# Minibinder design against a DUF2623 family protein

Target, a DUF2623 family protein from Enterobacterales: MSNFFGMGLIAGINSQEPYSSQHITRYCEDFRRGYVIGYTHSLMQLSGDSELVTRVAGSLTQKYGLNKETMMEIYTEFQQDSSVSSFISGYTAAA

Starting design, a 94-residue minibinder: ESVLKRDLDAKTKKELLDILEDNGGDKGIIINDTEFTAIKLALQYLKFKYGEDAFETISLTENIEDGIRSLILNAKLKKSGNIVRILFQDDPNQ

Co-folded model of the target and the binder:
Amino acid sequence: MSNFFGMGLIAGINSQEPYSSQHITRYCEDFRRGYVIGYTHSLMQLSGDSELVTRVAGSLTQKYGLNKETMMEIYTEFQQDSSVSSFISGYTAAA
Amino acid sequence: ESVLKRDLDAKTKKELLDILEDNGGDKGIIINDTEFTAIKLALQYLKFKYGEDAFETISLTENIEDGIRSLILNAKLKKSGNIVRILFQDDPNQ
Repeated sequence: MSNFFGMGLIAGINSQEPYSSQHITRYCEDFRRGYVIGYTHSLMQLSGDSELVTRVAGSLTQKYGLNKETMMEIYTEFQQDSSVSSFISGYTAAA
Repeated sequence: ESVLKRDLDAKTKKELLDILEDNGGDKGIIINDTEFTAIKLALQYLKFKYGEDAFETISLTENIEDGIRSLILNAKLKKSGNIVRILFQDDPNQ
């Protein structure tokens, strides 16, 4: 019953720059999901710019092969949240 | 200011803070800032996954073997009684 999500969170919080697409391939999806959440949390603390952070979340979701719909739901509230546009913009640009 | 849309409710925040503010040393677990942040994010993710007011209890356990420290968040779900466990540890193969 191994769970790499928490290890991903720790690694992401501590990262100054996101892992490259090549480097992330050594890690499973649970790690990658935690990593994106942890990294974008730290980015939010540093930048104070939620639209930037949400765009980065979208970009890393695409680059890391994470499920678009699942990750978008984590970062956004549909219909009343301009962050949906930011997430999709980042996701699309990274394609 | 949370990167995740759903923030923790007041009860869960208090339980997490009680873990950090060991009352007279009785709890015995000391959590650094990175670990606190990771635990908070994990709880927010679990609320997203299992719904608002999902937890009956949360607790934290610590394991130190051969100088390797790990923390385990234990979250008991109200509906099922199942315990979701999340492991926090540095990646040794960074």

The site is mostly helical and largely hydrophobic. The binder's third helix lies across it, with T34, T37, A38 and L41 covering target L9, I10, I13, N14, I37 and H41, while Y45 and F48 reach target F5, R33, E73 and I74. On the binder's third strand, I86 and F88 meet target F5, G6 and I10. Its first helix adds contacts through V3 and K5, and its loop residue D91 hydrogen-bonds to target Y27.

None of these binders was made or tested; all structures and outcomes are computed.

## 1. L43V

Binder L43 sits in the third helix but makes no lasting contact with the target. The predicted verdict on L43V is neutral. Valine makes no lasting contact either, which probably explains why a shorter side chain is tolerated. The starting design remains the current lead.

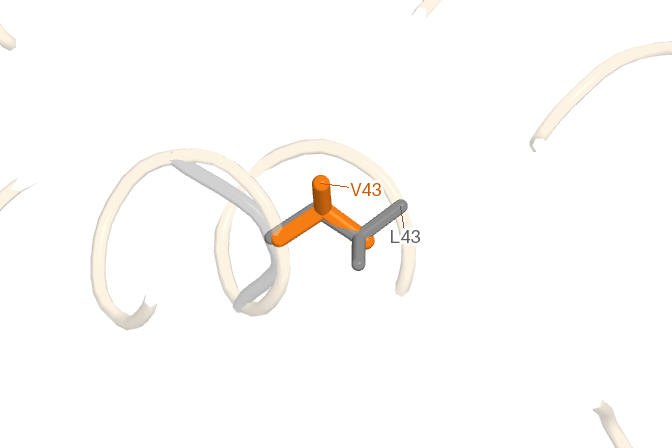
L43V, with no target residue near enough to draw; close-ups show the old side chain in gray, the new one in orange and target residues in blue. In every panel, a dashed line is a polar contact in that particular model; a bond that most other predictions lack is treated as absent in the text.

## 2. T57S

T57, on the binder's first strand, does not engage the target. With T57S, the binder is predicted to perform like the current lead, and the swap is not kept. Serine also stays off the target. A salt bridge appears elsewhere, between binder R6 and target E77, without evident benefit.

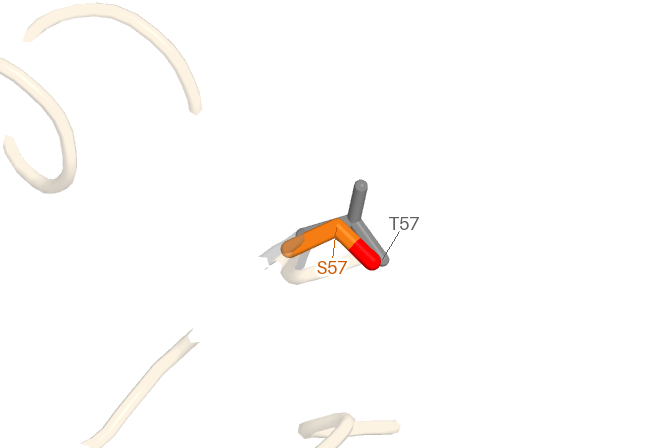
T57S, with no target residue near enough to draw.

## 3. E1D/A42K

Binder E1, in the opening loop, grazes target M44 and Q45, while A42, in the third helix, grazes target F5 and L9. Following E1D/A42K, the binder is expected to bind far less tightly, so the pair is dropped.

D1 brushes target Q80, and K42 presses against target F5. Binder Q89 gains target M7, but Y45 loses target F5 and R33, and L41 loses target I37. A long, charged lysine plausibly crowds this hydrophobic patch, although neither swap is tried alone.

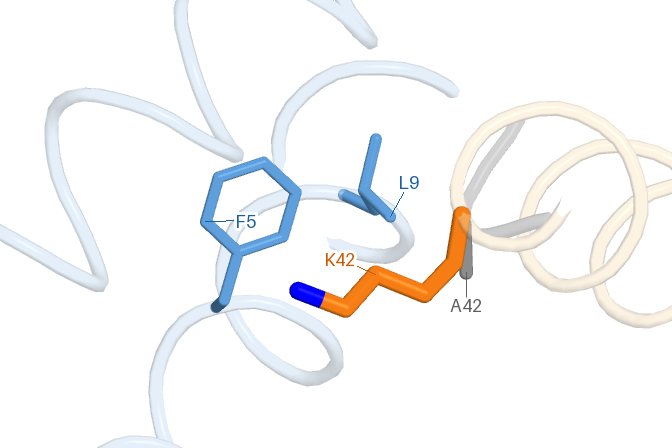
A42K beside target F5 and L9.

## 4. A38S

A38, in the binder's third helix, rests its methyl group on target I10. The takeaway for A38S is that predicted binding deteriorates sharply, and alanine stays.

The variant cannot be placed reliably on the target, so its contacts are unknown. Serine adds only a hydroxyl, but burying that group against a hydrophobic surface without a hydrogen-bond partner is likely to be costly. Serine is also a poorer helix former than alanine.

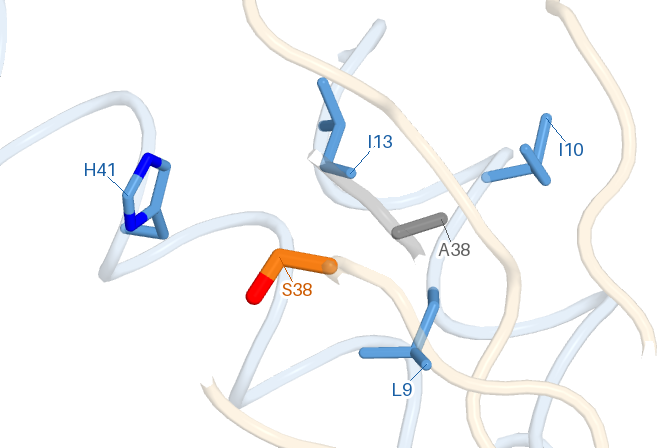
A38S laid onto the earlier design's pose, with target L9, I10, I13 and H41.

## 5. K5N/T34I

Binder K5, in the first helix, forms a salt bridge with target D81. T34, in the third, touches target I10 and I13 and hydrogen-bonds to N14. If K5N/T34I were made, binding would be expected to stay about the same. Neither swap is carried forward.

N5 hydrogen-bonds to target H41 and touches M44, while I34 lies against target I10, I13 and N14 without the hydrogen bond. Binder L87 gains target M7, and L41 loses target I37. The new contacts may roughly repay the lost ones.

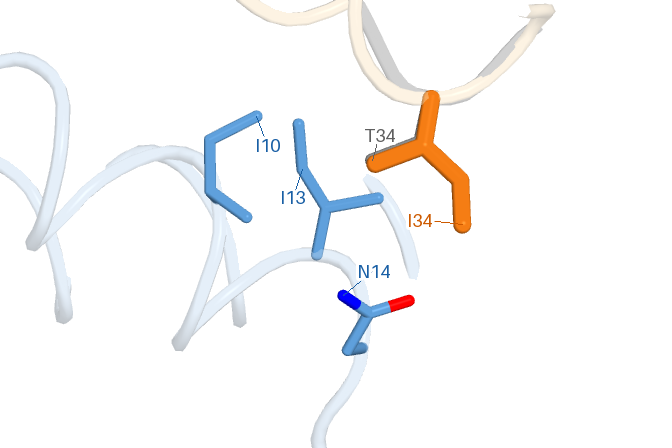
T34I with target I10, I13 and N14.

## 6. F48M

Here F48M is examined, at a third-helix position where the ring lies against target E73 and I74. Modelled binding is essentially unaffected, and phenylalanine stays. Methionine keeps target I74 and reaches F78 in place of E73, suggesting that a flexible hydrophobic side chain can stand in for the ring.

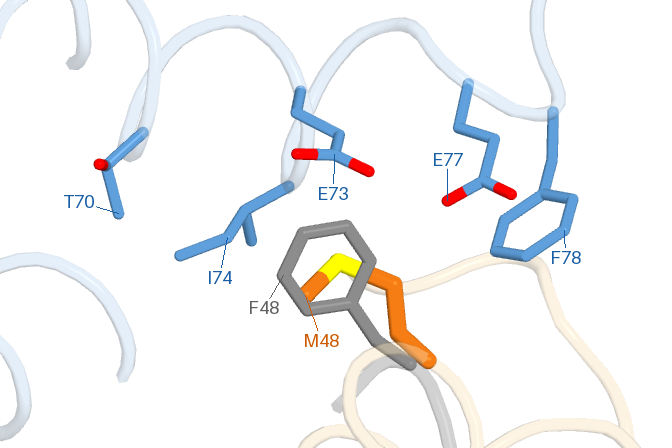
F48M among target T70, E73, I74, E77 and F78.

## 7. E1S

E1S removes the acidic side chain from the binder's first residue, which only skims target M44 and Q45. The computed verdict is neutral, leaving the current lead in place. S1 makes a backbone hydrogen bond to target Q45, and binder R6 pairs with target E77. Such polar contacts may add little because water competes for them.

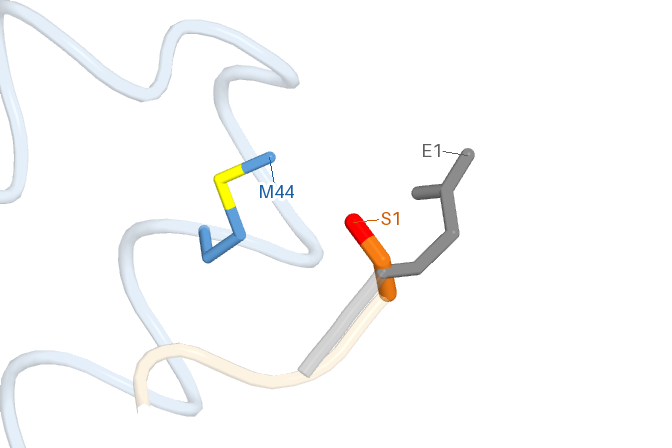
E1S near target M44.

## 8. E35W/N74S

Binder E35, in the third helix, just reaches target I10; N74, on the second strand, has no stable target contact. With E35W/N74S, the binder is predicted to outperform the current lead, and both swaps are carried forward.

W35 settles against target I10, while S74 stays out of the interface. Binder A38 gains target L9, and K5 gains contact with target Q80 and a hydrogen bond to the Q79 backbone. Binder T34 loses target I10, and L41 loses target I37. Covering an isoleucine with a broad ring instead of a carboxylate is a plausible source of the gain, but N74S may also contribute.

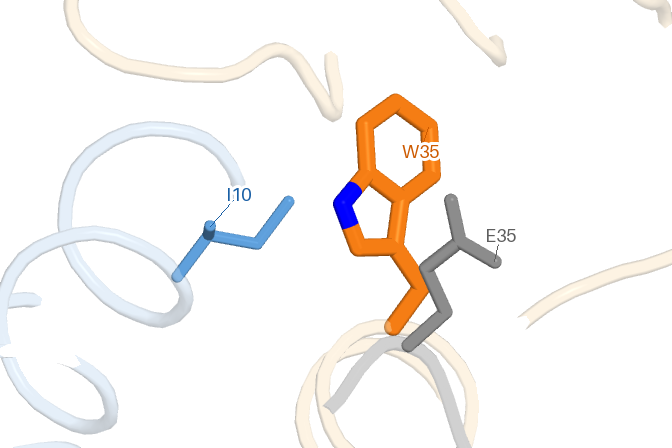
E35W beside target I10.

## 9. A42V/I86N

In the current lead, third-helix A42 and third-strand I86 both lean on target F5. Following A42V/I86N, the binder is predicted to hold the target much less tightly, and the variant is set aside.

No dependable bound arrangement emerges. Branched valine may be too bulky for the space alanine fills, and asparagine puts a polar amide where F5 had a hydrophobic partner. Either or both could be responsible.

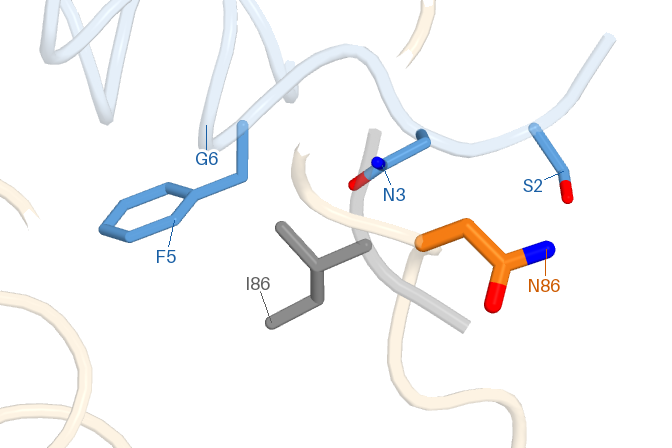
I86N with target S2, N3, F5 and G6.

## 10. D90L

D90, in the loop after the binder's third strand, makes only glancing contact with target M7 and I10. The takeaway for D90L is a large drop in predicted binding, so aspartate stays.

Leucine merely brushes target I10. Binder Q89 gains target M7, but A38 loses target L9, A42 loses target F5, and K5 loses its hydrogen bond to target Q79. The local contacts do not explain so large an effect; aspartate may help shape the loop or simply suit an exposed position.

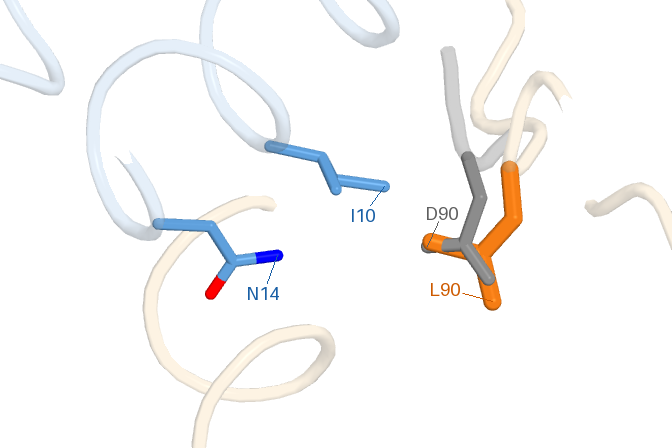
D90L near target I10 and N14.

## 11. Y45V/D90V

Binder Y45 spans target F5, R33 and I74 from the third helix, while loop residue D90 skims target M7 and I10. If Y45V/D90V were made, binding would be expected to suffer severely. The current lead is retained.

The modelled complex is too uncertain to show new contacts. Valine probably cannot cover the surface that tyrosine does. However, a hydrophobic replacement for D90 is already unfavorable on its own in variant 10, so the loss cannot be assigned to Y45V.

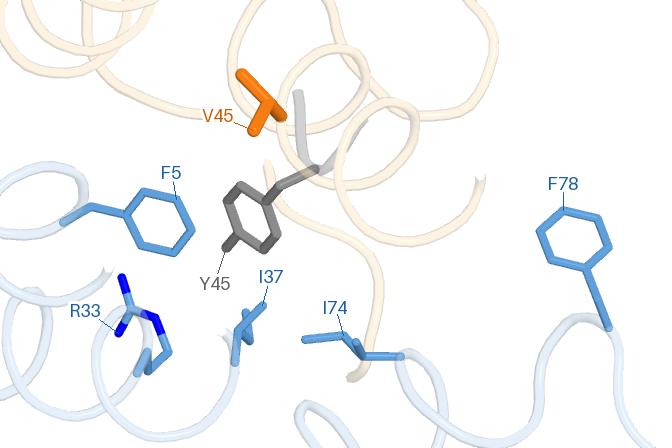
Y45V with target F5, R33, I37, I74 and F78.

## 12. D7L

Here D7L is examined, at a position in the binder's first helix with no persistent target contact. Predicted binding is enhanced, and this variant becomes the current lead, adding D7L to E35W/N74S.

Leucine does not engage the target either. Elsewhere, binder L41 regains target I37 and L87 forms a backbone-to-backbone hydrogen bond with target G6, while K5 lets go of target Q79 and Q80. The effect appears indirect: leucine favors helices more than aspartate does and may alter how the binder packs and seats itself.

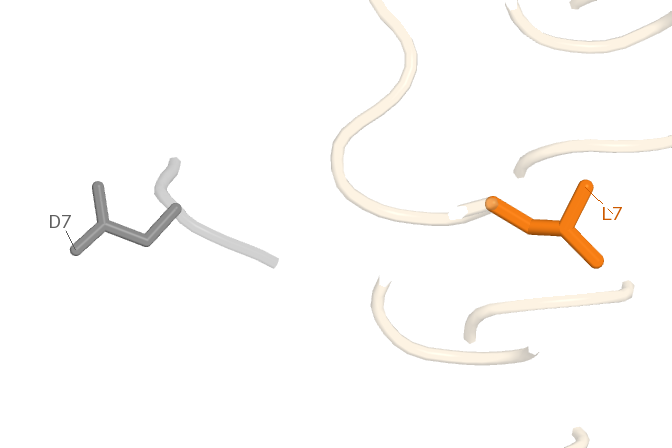
D7L, with the old binder laid onto the new pose and no target residue near enough to draw.

## 13. T34I/Q89L

Binder T34 now rests on target I13, and loop residue Q89 lightly touches target M7 and I10. The predicted verdict on T34I/Q89L is neutral, and the pair is not kept. I34 contacts target I13 and N14, and L89 lies against target M7. As in variant 5, position 34 seems to accept either branched side chain, and the added hydrophobic contact brings no clear advantage.

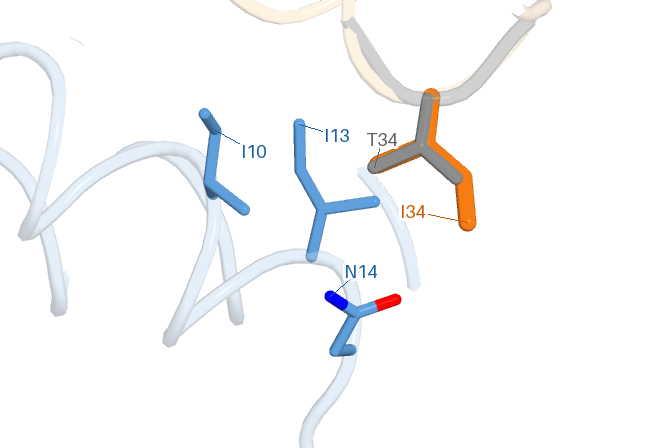
T34I beside target I10, I13 and N14.

## 14. Q44F/Q89L

Binder Q44, in the third helix, sits against target F78, while Q89 grazes target M7 and I10. With Q44F/Q89L, the binder is predicted to perform like the current lead, which stays. F44 keeps the contact with target F78, and L89 again meets target M7. Glutamine may already supply most of the useful contact with F78, leaving little for a ring to add.

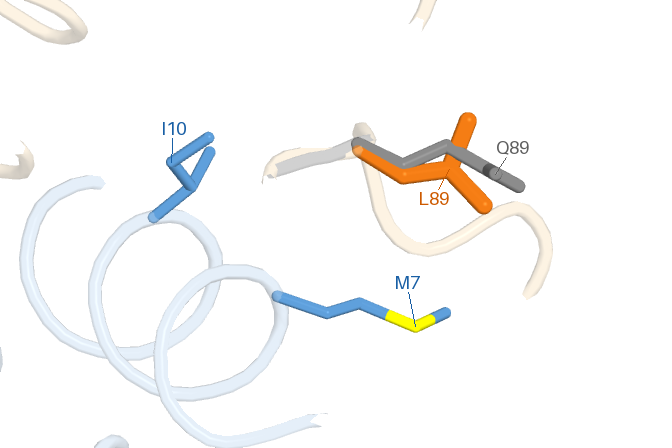
Q89L with target M7 and I10.

## 15. Y45F

Y45F removes the hydroxyl from the binder ring that touches target F5, R33 and I74. Following this swap, the binder is expected to bind about as tightly as the current lead, and tyrosine is retained. Phenylalanine keeps the same partners, suggesting that the ring does the work and the hydroxyl is dispensable.

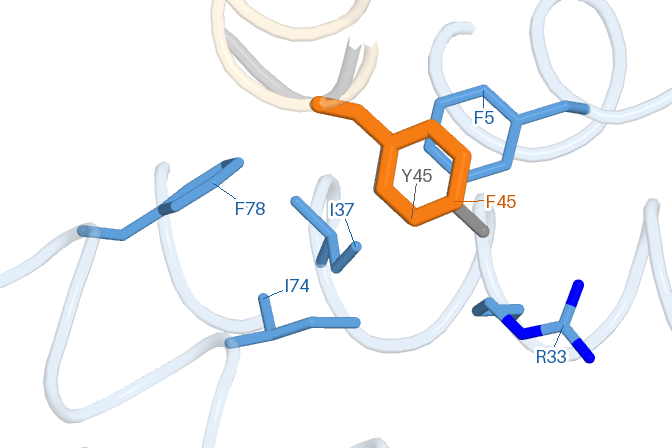
Y45F among target F5, R33, I37, I74 and F78.

## 16. R85S

R85, on the binder's third strand, touches target S2 and hydrogen-bonds through its backbone to target N3. The takeaway for R85S is that modelled binding holds steady; the swap is not adopted. Serine only skims target M1 and S2, and the bonds to N3 disappear. The tip of the target chain may be too mobile for these contacts to matter much.

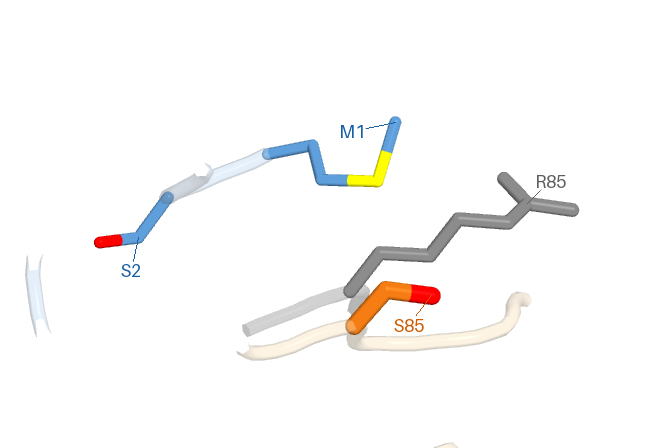
R85S near target M1 and S2.

## 17. Q89R/N93K

Both positions lie in the binder's closing loop, where Q89 brushes target M7 and I10, and N93 brushes target H23, R26 and Y27. If Q89R/N93K were made, binding would be expected to change little, so the current lead stands. R89 keeps the same faint contacts, and K93 just reaches target H23 and Y27. Neither charge finds an acidic partner on the target, and both probably remain in water.

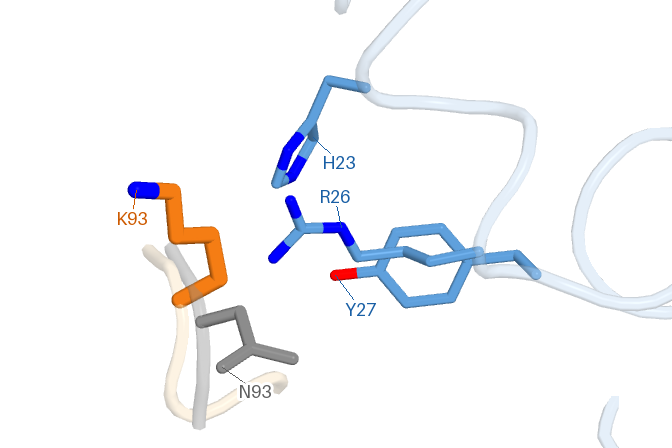
N93K with target H23, R26 and Y27.

## The final design

The best design carries D7L/E35W/N74S and is predicted to bind far better than the starting design.

Final sequence: ESVLKRLLDAKTKKELLDILEDNGGDKGIIINDTWFTAIKLALQYLKFKYGEDAFETISLTENIEDGIRSLILSAKLKKSGNIVRILFQDDPNQ

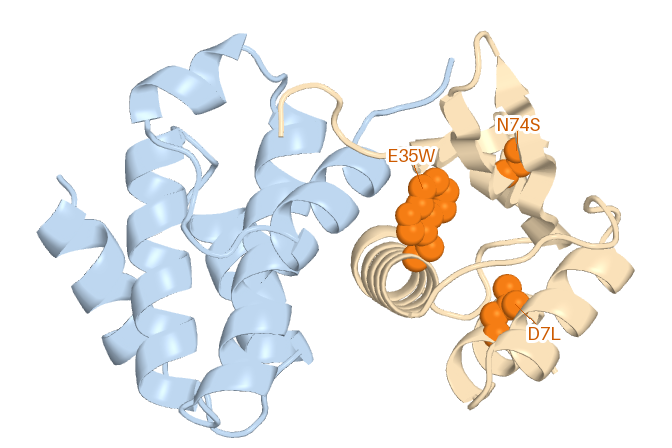
The final complex, with the target in pale blue, the binder in pale orange and the side chains changed by D7L/E35W/N74S as orange spheres.

## What this target wants from a binder

The predictions favor a helix that presents a mostly hydrophobic face. Binder T34, W35, T37 and L41 cover target L9, I10, I13, I37 and H41, with tryptophan at 35 favored in combination with N74S. Alanine is the preferred residue among those tried at 38 and probably at 42. Position 45 takes either tyrosine or phenylalanine against target F5, R33 and I74, and position 48 takes phenylalanine or methionine against target I74.

Beside the helix, the best model keeps hydrophobic I86 and F88 on target F5, G6 and I10, with the L87 backbone bonded to target N3, G6 and M7. Binder D91 and Q94 add hydrogen bonds around target Y19 and Y27, though neither is varied. Away from the interface, leucine is favored over aspartate at binder position 7.

The predictions argue most directly against serine at binder position 38 and leucine in place of D90. Larger residues at 42, a polar residue at 86 and a short one at 45 are also suspect, although each appears only alongside another swap. Extra hydrophobic contact at 34, 44 and 89, or positive charge at 89 and 93, brings no clear predicted gain.